# Shaping a nanobody against an EthD family reductase

The target is an EthD family reductase from Alteromonadales.

Target sequence: MLRVAVMYPNTIDADFDFDYFQYDHLPLVKKAYQAHGLVNLEFDIAVSTTGDNKAPYLAIAYLSFKDMAAFMAAMKAEGKMVNADVKNYTSIKPTIQISKSATC

Starting nanobody, numbered sequentially along the chain: QVQLQESGGGLVQAGGSLRLSCAASGSIDFILFMGWYRQAPGKEREFVAGIDMLFYTYYADSVKGRFTISRDNDTVYLQMNSLKPEDTAVYYCAAGANASGGDVYNMQYWGQGTQVTVSS

This is the structural model for those sequences.
């Protein structure tokens, strides 16, 4: 399973509309990619970190695909439209990590 | 293997515009980032602009507001407006498995380069 983590850094002056992200953007993402090999869509909203500091990320989206080919096909089909919606909830440029996921 | 084919370089007067294209072909299974780097005579190769597979764009400070990167399928374009003599360089298309655009050491594939010359 391929997992794509889209992590929004908790920086000074960061703007992030959590309601739009959760109730508008992520449903759009799910609808856009469900026909193109999206296996799962999950997200995190930051609570805390260790040491009484601010969490390093405000929010994280997790997209799962069967493999790299499925991910690339989904981005080719709908990635531009999905990216055009990001301005409606944040100006934060995320950190992106692509990983192989497994269960133990 | 991956092949990168640049086009669109040339000679232009200061204030003018050029549009570079880079077509990727071959075994592109893990190409997550495509971009442009440039090298002027006697200088190190430097990052210019890049675009990742999620369509996030990245620009060097020296070109922000003047250059625009875009992607259509496996072809990446660099629209260069308000060109200055200091933009004169060989421009290289590059591709790699790195989602960020700043690290030349992570680029696995390079084009042969196209000359851009901006006259004053």
């Amino acid at each position: 399973m391929l997992r794509v983590a889209v992590m929004y850094p908790n920086t000074i002056d960061a703007d992030f509309d959590f309601d739009y992200f959760q109730y508008d953007h992520l449903p759009l993402v799910k609808k856009a990619y469900q026909a193109h090999g999206l296996v799962n869509l999950e997200f995190d909203i930051a609570v805390s970190t260790t040491g009484d500091n601010k969490a390093p990320y405000l929010a994280i989206a997790y997209l799962s695909f069967k493999d790299m080919a499925a991910f690339m096909a989904a981005m080719k089909a709908e990635g531009k439209m999905v990216n055009a919606d990001v301005k409606n909830y944040t100006s934060i440029k995320p950190t992106i990590q692509i990983s192989k996921s497994a269960t133990c | 293997q991956v092949q990168l084919q640049e086009s669109g370089g040339g000679l232009v007067q200061a204030g003018g515009s050029l549009r570079l294209s880079c077509a990727a072909s071959g075994s592109i299974d893990f190409i997550l980032f495509m971009g442009w780097y440039r090298q002027a005579p006697g200088k190190e190769r430097e990052f210019v602009a890049g675009i990742d597979m999620l369509f996030y764009t990245y620009y060097a400070d020296s070109v922000k507001g003047r250059f625009t990167i875009s992607r259509d399928n496996d072809t990446v374009y660099l629209q260069m407006n308000s060109l200055k003599p200091e933009d004169t360089a060989v421009y290289y298309c590059a591709a790699g498995a790195n989602a960020s655009g700043g690290d030349v050491y992570n680029m696995q594939y390079w084009g042969q380069g196209t000359q851009v010359t901006v006259s004053s």

All structures and binding outcomes here are computed predictions, not measurements.

## CDR1, CDR2 and the surface around target I96

The first step is I31L+Y56S. Binder I31 grazes target M72, while Y56 rests on target P94 and I96. The starting design is predicted to be by far the better binder and remains the working design. The variant has no reliable pose, so losing the aromatic ring is only a possible cause.

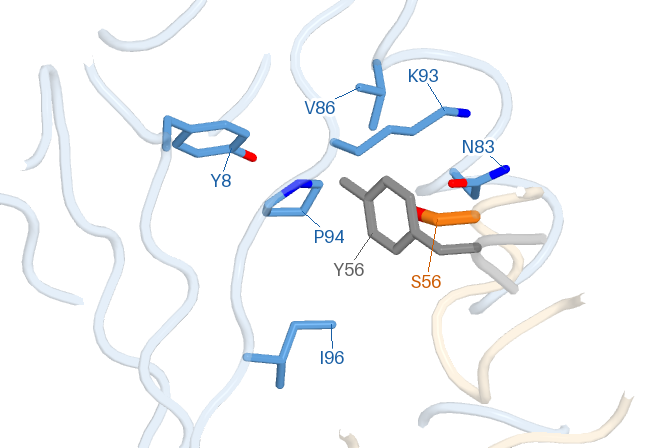
Y56S, with the old side chain in gray, the new in orange, and target residues including P94 and I96 in blue. Only one of the repeated predictions is pictured each time, with dashes for its possible hydrogen bonds; some don't hold up in repeat predictions, and the text doesn't count them.

Next comes F30G+Y56F. Binder F30 lies against target M68, and Y56 against target P94 and I96. Binding is expected to increase, and this becomes the working design. G30 only brushes target M72, but F56 keeps the tyrosine's contacts and adds target V86. Shedding the hydroxyl may suit this nonpolar patch, though either substitution could be responsible.

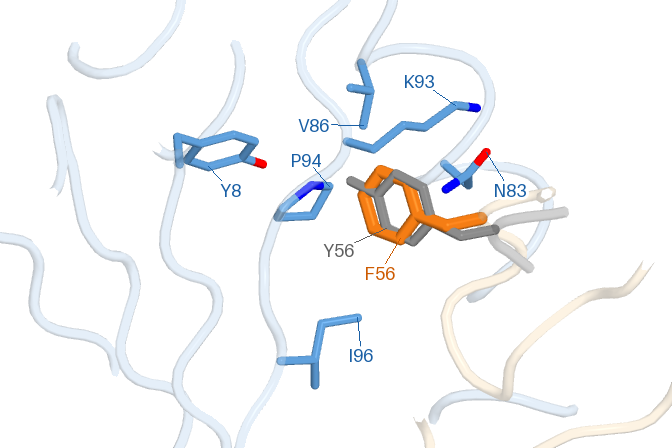
Y56F beside target V86, P94 and I96.

In I28L+L32I+L54I+F56H, binder I28 starts out grazing target M72, L32 touches target M68 and I98, and F56 covers its nonpolar patch. L54 meets target F71 and I96, with a backbone hydrogen bond to target N83. The modelled interface is much less stable, so the set is dropped. No dependable pose emerges to explain why.

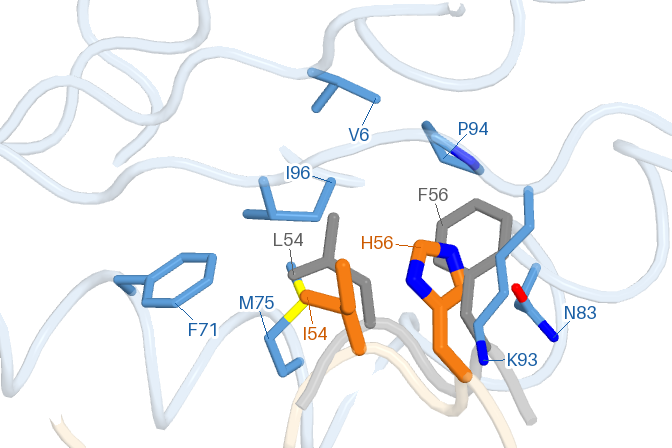
L54I+F56H among target F71, N83, P94 and I96.

M53I+L54M+A99I+S100Q extends into CDR3. Binder M53 sits on target F71, M72 and M75, and L54 on target F71 and I96. A99 skims target I96, while S100 has no lasting partner. The predicted effect is favorable, and all four substitutions carry forward.

M54 keeps the leucine's contacts and adds target V4, V6 and M75, suggesting that a long, flexible side chain fits between the target's strands and helix. I99 settles onto target I96, I53 gives up target M72, and Q100 stays free. Better nonpolar packing is a likely reason, but the credit belongs to the set.

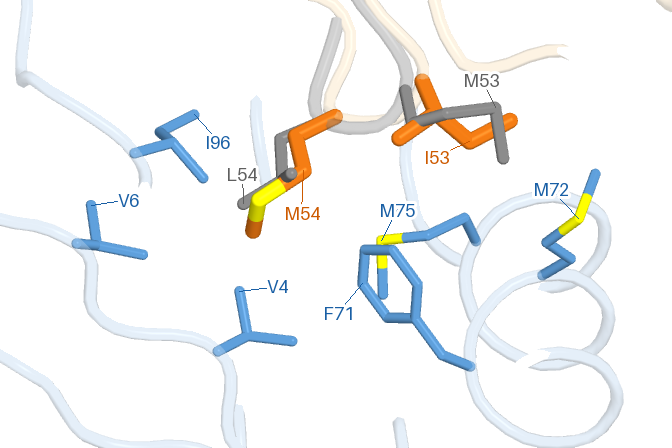
M53I+L54M with target V4, V6, F71, M75 and I96.

## The CDR2 rings and their neighbors

D52E+F56D changes binder D52, which grazes target I96, and the ring covering target V86, P94 and I96. The prediction is a loss of affinity, so the working design stands. E52 behaves much as before, while D56 trades the ring's packing for a hydrogen bond to target N83. A charged group is probably a poor match for that greasy surface.

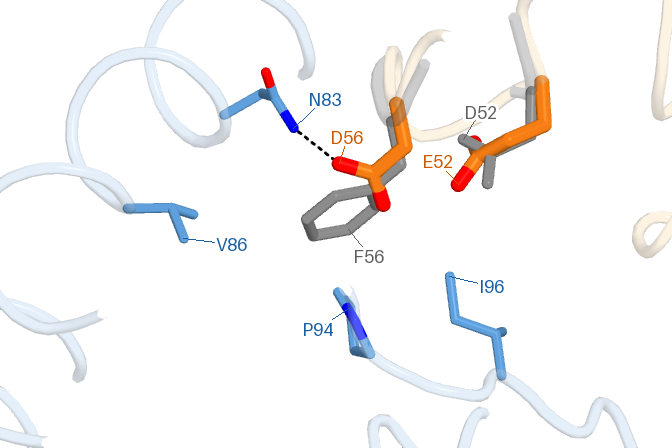
D52E+F56D near target N83, V86, P94 and I96.

Before G30R+F55Y, binder G30 brushes target M72 and F55 lies along the target helix at G79, K80 and N83. The pair makes predicted binding about the same and is not kept. Both new residues repeat the old contacts, so this helix seems to tolerate a hydroxyl on the ring.

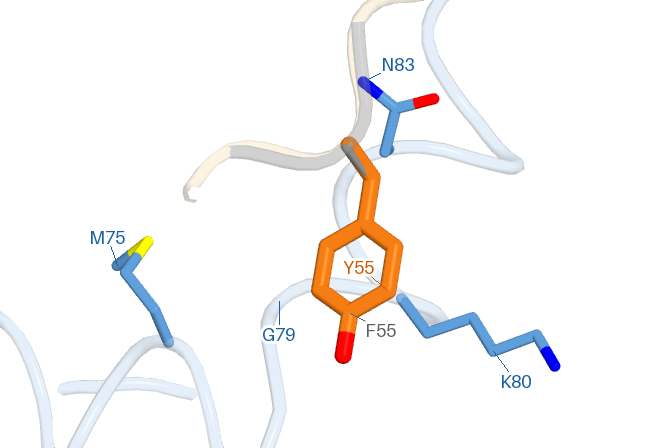
F55Y beside target G79, K80 and N83.

L32F+F55L replaces that same ring along with binder L32, which now rests on target M68 and M72. Of the two designs, the working design is the better predicted binder, and it stays. F32 exchanges target M72 for I98, L55 loses target G79, and binder M54 loses target F71. Glycine leaves a flat spot on a helix, which a ring may cover better than leucine does.

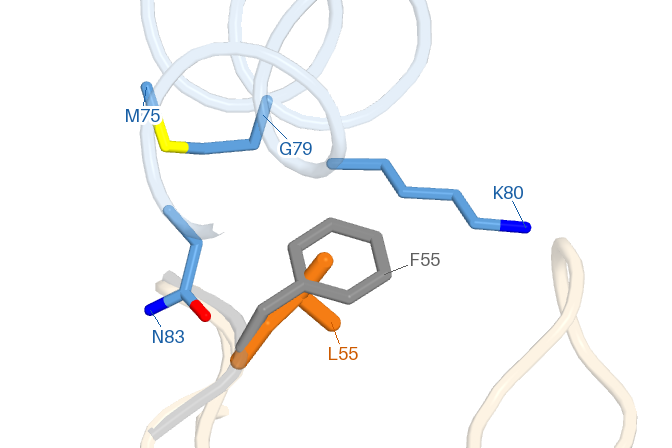
F55L with target M75, G79, K80 and N83.

L32M+M54F again alters the residue on target M68 and M72, together with the methionine reaching toward target V4 and V6. Binding is expected to decrease, and neither substitution is kept. M32 adds target F71 and I98, while F54 loses target V6. A rigid ring may fit that recess less well, and extra contacts elsewhere are no guarantee of a gain.

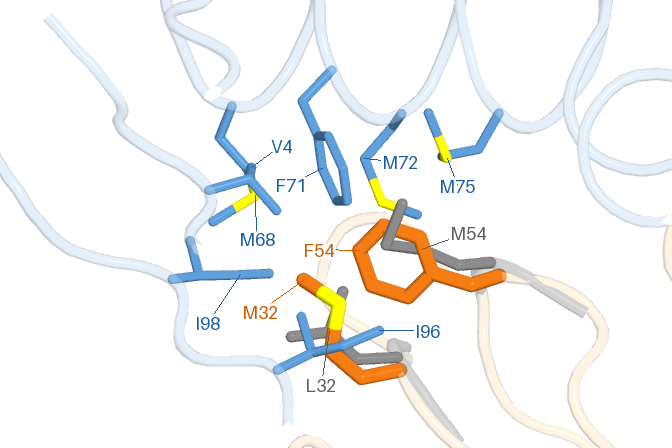
L32M+M54F amid target V4, M68, F71, M75 and I98.

L32G+F56Y removes the side chain on target M68 and M72 and restores the hydroxyl to the ring on target V86, P94 and I96. The interface is predicted to be less stable, so the pair is discarded. G32 has no steady partner, Y56 misses target V86, and binder I99 comes off target I96. Thinner nonpolar packing could explain the result.

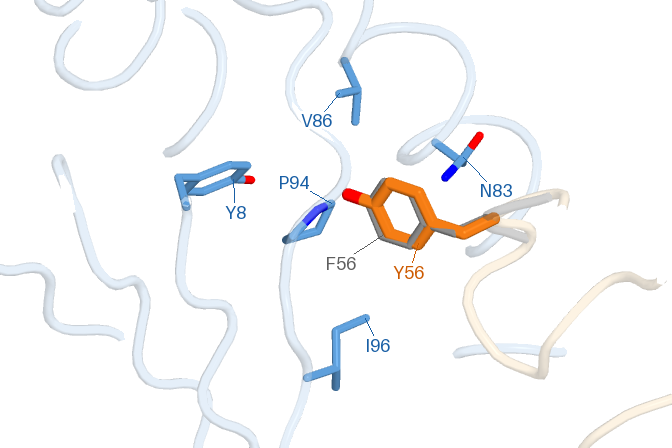
F56Y near target V86, P94 and I96.

F55G, made alone, removes the ring from target G79, K80 and N83. Its computed effect is unfavorable, and F55 stays. Glycine manages only a glancing touch on target N83, which suggests that the ring's packing along the helix matters in itself.

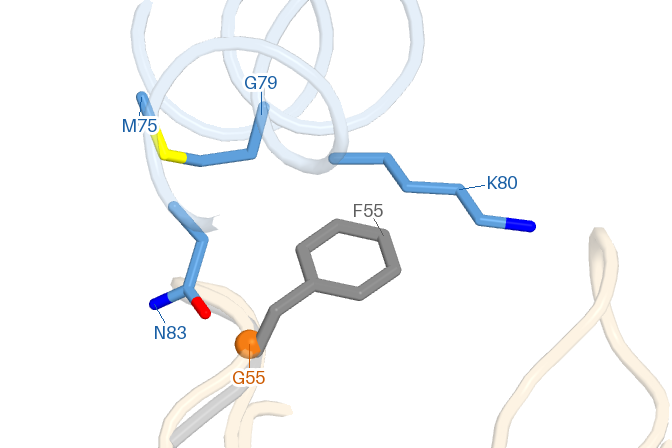
F55G alongside target G79, K80 and N83.

F33L+F55G+G102V+N106A removes the same ring and changes binder F33, G102 and N106, none of which steadily touches the target. A large loss of affinity is predicted, and the set is rejected. G55 again just grazes target N83, and the other new residues find no partners. The contacts do not explain why this fares worse than F55G alone.

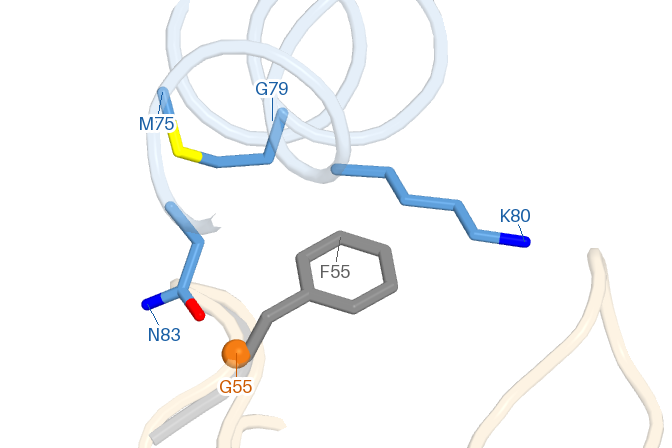
F55G with target M75, G79, K80 and N83.

## The target's K93 loop and the recess at V4 and V6

In I31V+T57L, binder I31 skims target M72, and T57 hydrogen bonds to target K93 through both backbone and side chain. The substitutions leave modelled binding roughly level and are not adopted. V31 still skims its partner, L57 keeps the backbone bond, and binder Y58 gains packing on target K93. The threonine hydroxyl appears dispensable.

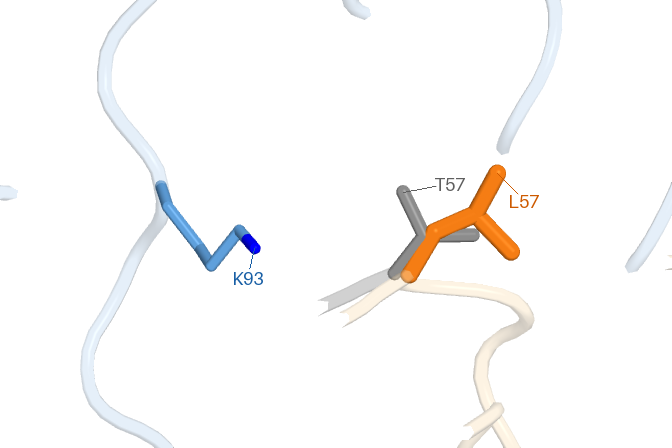
T57L next to target K93.

M54N changes only the methionine that contacts target V4, V6, F71, M75 and I96. The working design is predicted to bind far better and is retained. N54 preserves the backbone bond to target N83 but packs only against target I96. A short, polar amide probably leaves the hydrophobic recess unfilled.

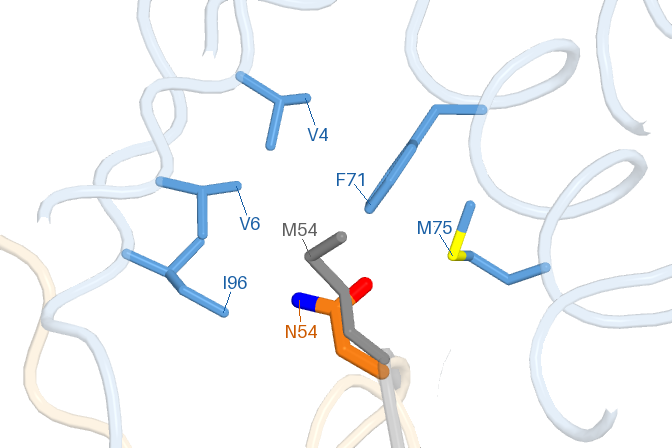
M54N facing target V4, V6, F71, M75 and I96.

I28Y+M54Y+F56I+I99M revisits that methionine. It also alters binder I28 near target M72, F56 on target V86, P94 and I96, and I99 on target I96. Binding is expected to fall sharply, so nothing carries forward.

Y54 loses target V4 and the bond to target N83, and I56 leaves target V86 and I96 while picking up K93. Y28 remains peripheral, and M99 adds target I98. Disrupted CDR2 packing is a plausible cause, though no substitution is isolated.

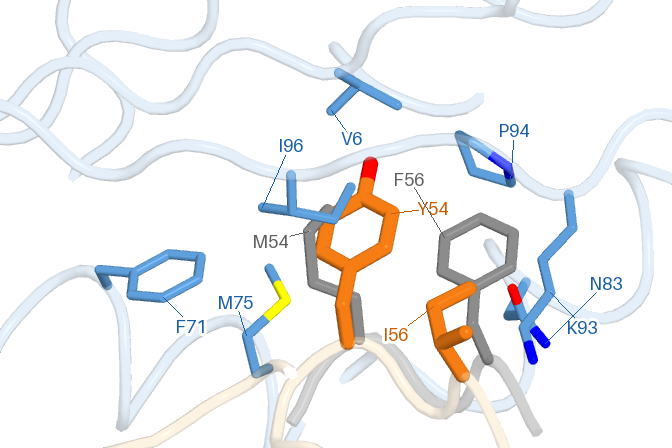
M54Y+F56I among target V6, F71, N83, K93 and P94.

## CDR3 and the flanks of CDR2

G102I adds a branched side chain at a CDR3 position with no steady target contact. The modelled interface is more stable, and this becomes the working design. I102 finds no partner itself, but binder Q100 now hydrogen bonds to the backbone of target P94. Binder F56 and Y58 settle against target K93 as T57 loses its side-chain bond there. Replacing a flexible glycine may help indirectly by shaping the loop.

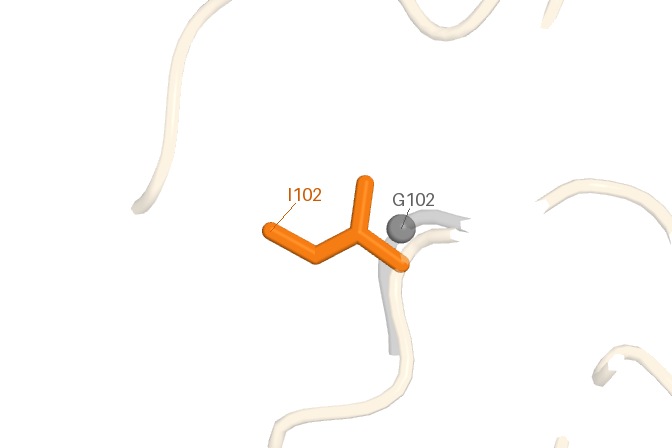
G102I, with no target residue close enough to be drawn.

I53W+T57D changes binder I53, on target F71 and M75, and T57, whose backbone bonds to target K93. The predicted effect is about neutral, so the working design stands. W53 leaves target F71 for packing and a backbone hydrogen bond at target M72. Salt bridges form from D57 to target K93 and from binder D74 to target K76. The cost of pulling polar groups out of water may offset these additions.

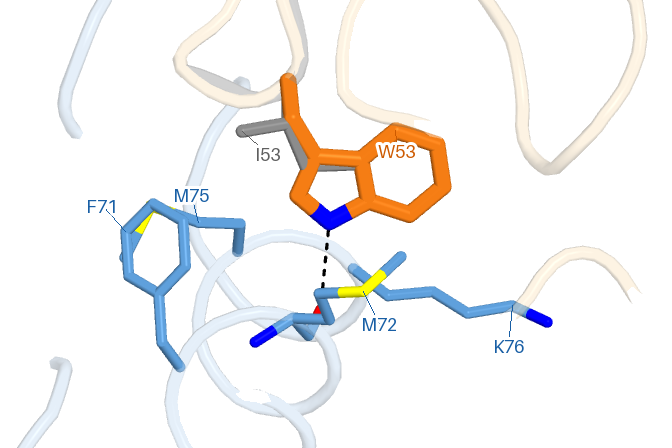
I53W beside target F71, M72, M75 and K76.

F55L+I99V shrinks binder F55, on target G79, K80 and N83, and I99, now on target I96 and I98. The prediction is a large loss of affinity, and the pair is dropped. L55 again misses target G79, V99 has no lasting contact, and binder M54 slips off target V4. Trimming both side chains may loosen the hold on helix and strand together.

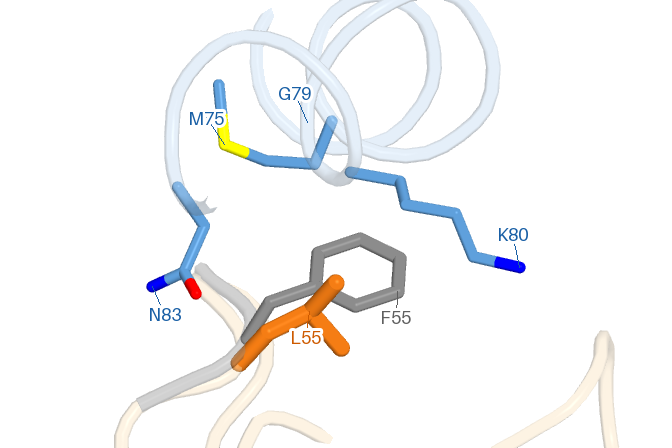
F55L near target G79, K80 and N83.

## The whole interface

The best design carries F30G+M53I+L54M+Y56F+A99I+S100Q+G102I. It has a confidently modelled interface and is predicted to bind far better than the start.

Final sequence: QVQLQESGGGLVQAGGSLRLSCAASGSIDGILFMGWYRQAPGKEREFVAGIDIMFFTYYADSVKGRFTISRDNDTVYLQMNSLKPEDTAVYYCAAGANIQGIDVYNMQYWGQGTQVTVSS

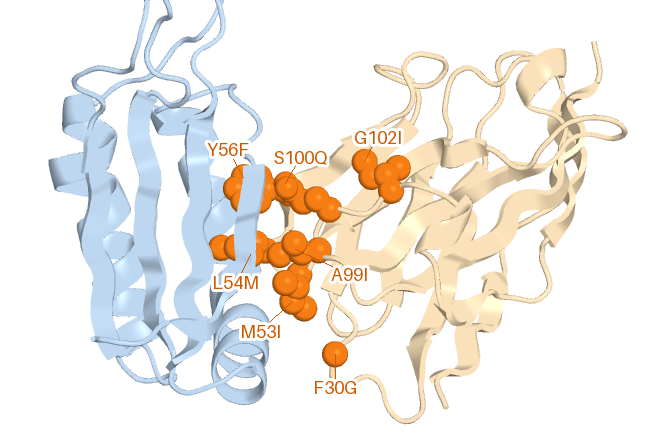
The final complex, with the target in pale blue, the binder in pale orange and side chains that differ from the start as orange spheres.

The predictions favor a largely nonpolar interface carried by CDR2. Binder position 54 does best with a flexible methionine reaching target V4 and V6, its backbone bonded to target N83. Position 55 prefers an aromatic ring over target G79, and position 56 a phenylalanine on target V86, P94 and I96. Binder L32 and I53 lie against the target's helical face, I99 and Q100 engage the strand around target I96, and isoleucine at 102 seems to help indirectly.

The clearest things to avoid are a short polar residue at 54 and glycine at 55. Combined substitutions also argue against rings at 54, loss of the ring at 55 or 56, and a smaller side chain at 99. Positions 53 and 57 look more tolerant, but added polar contacts there bring no predicted gain.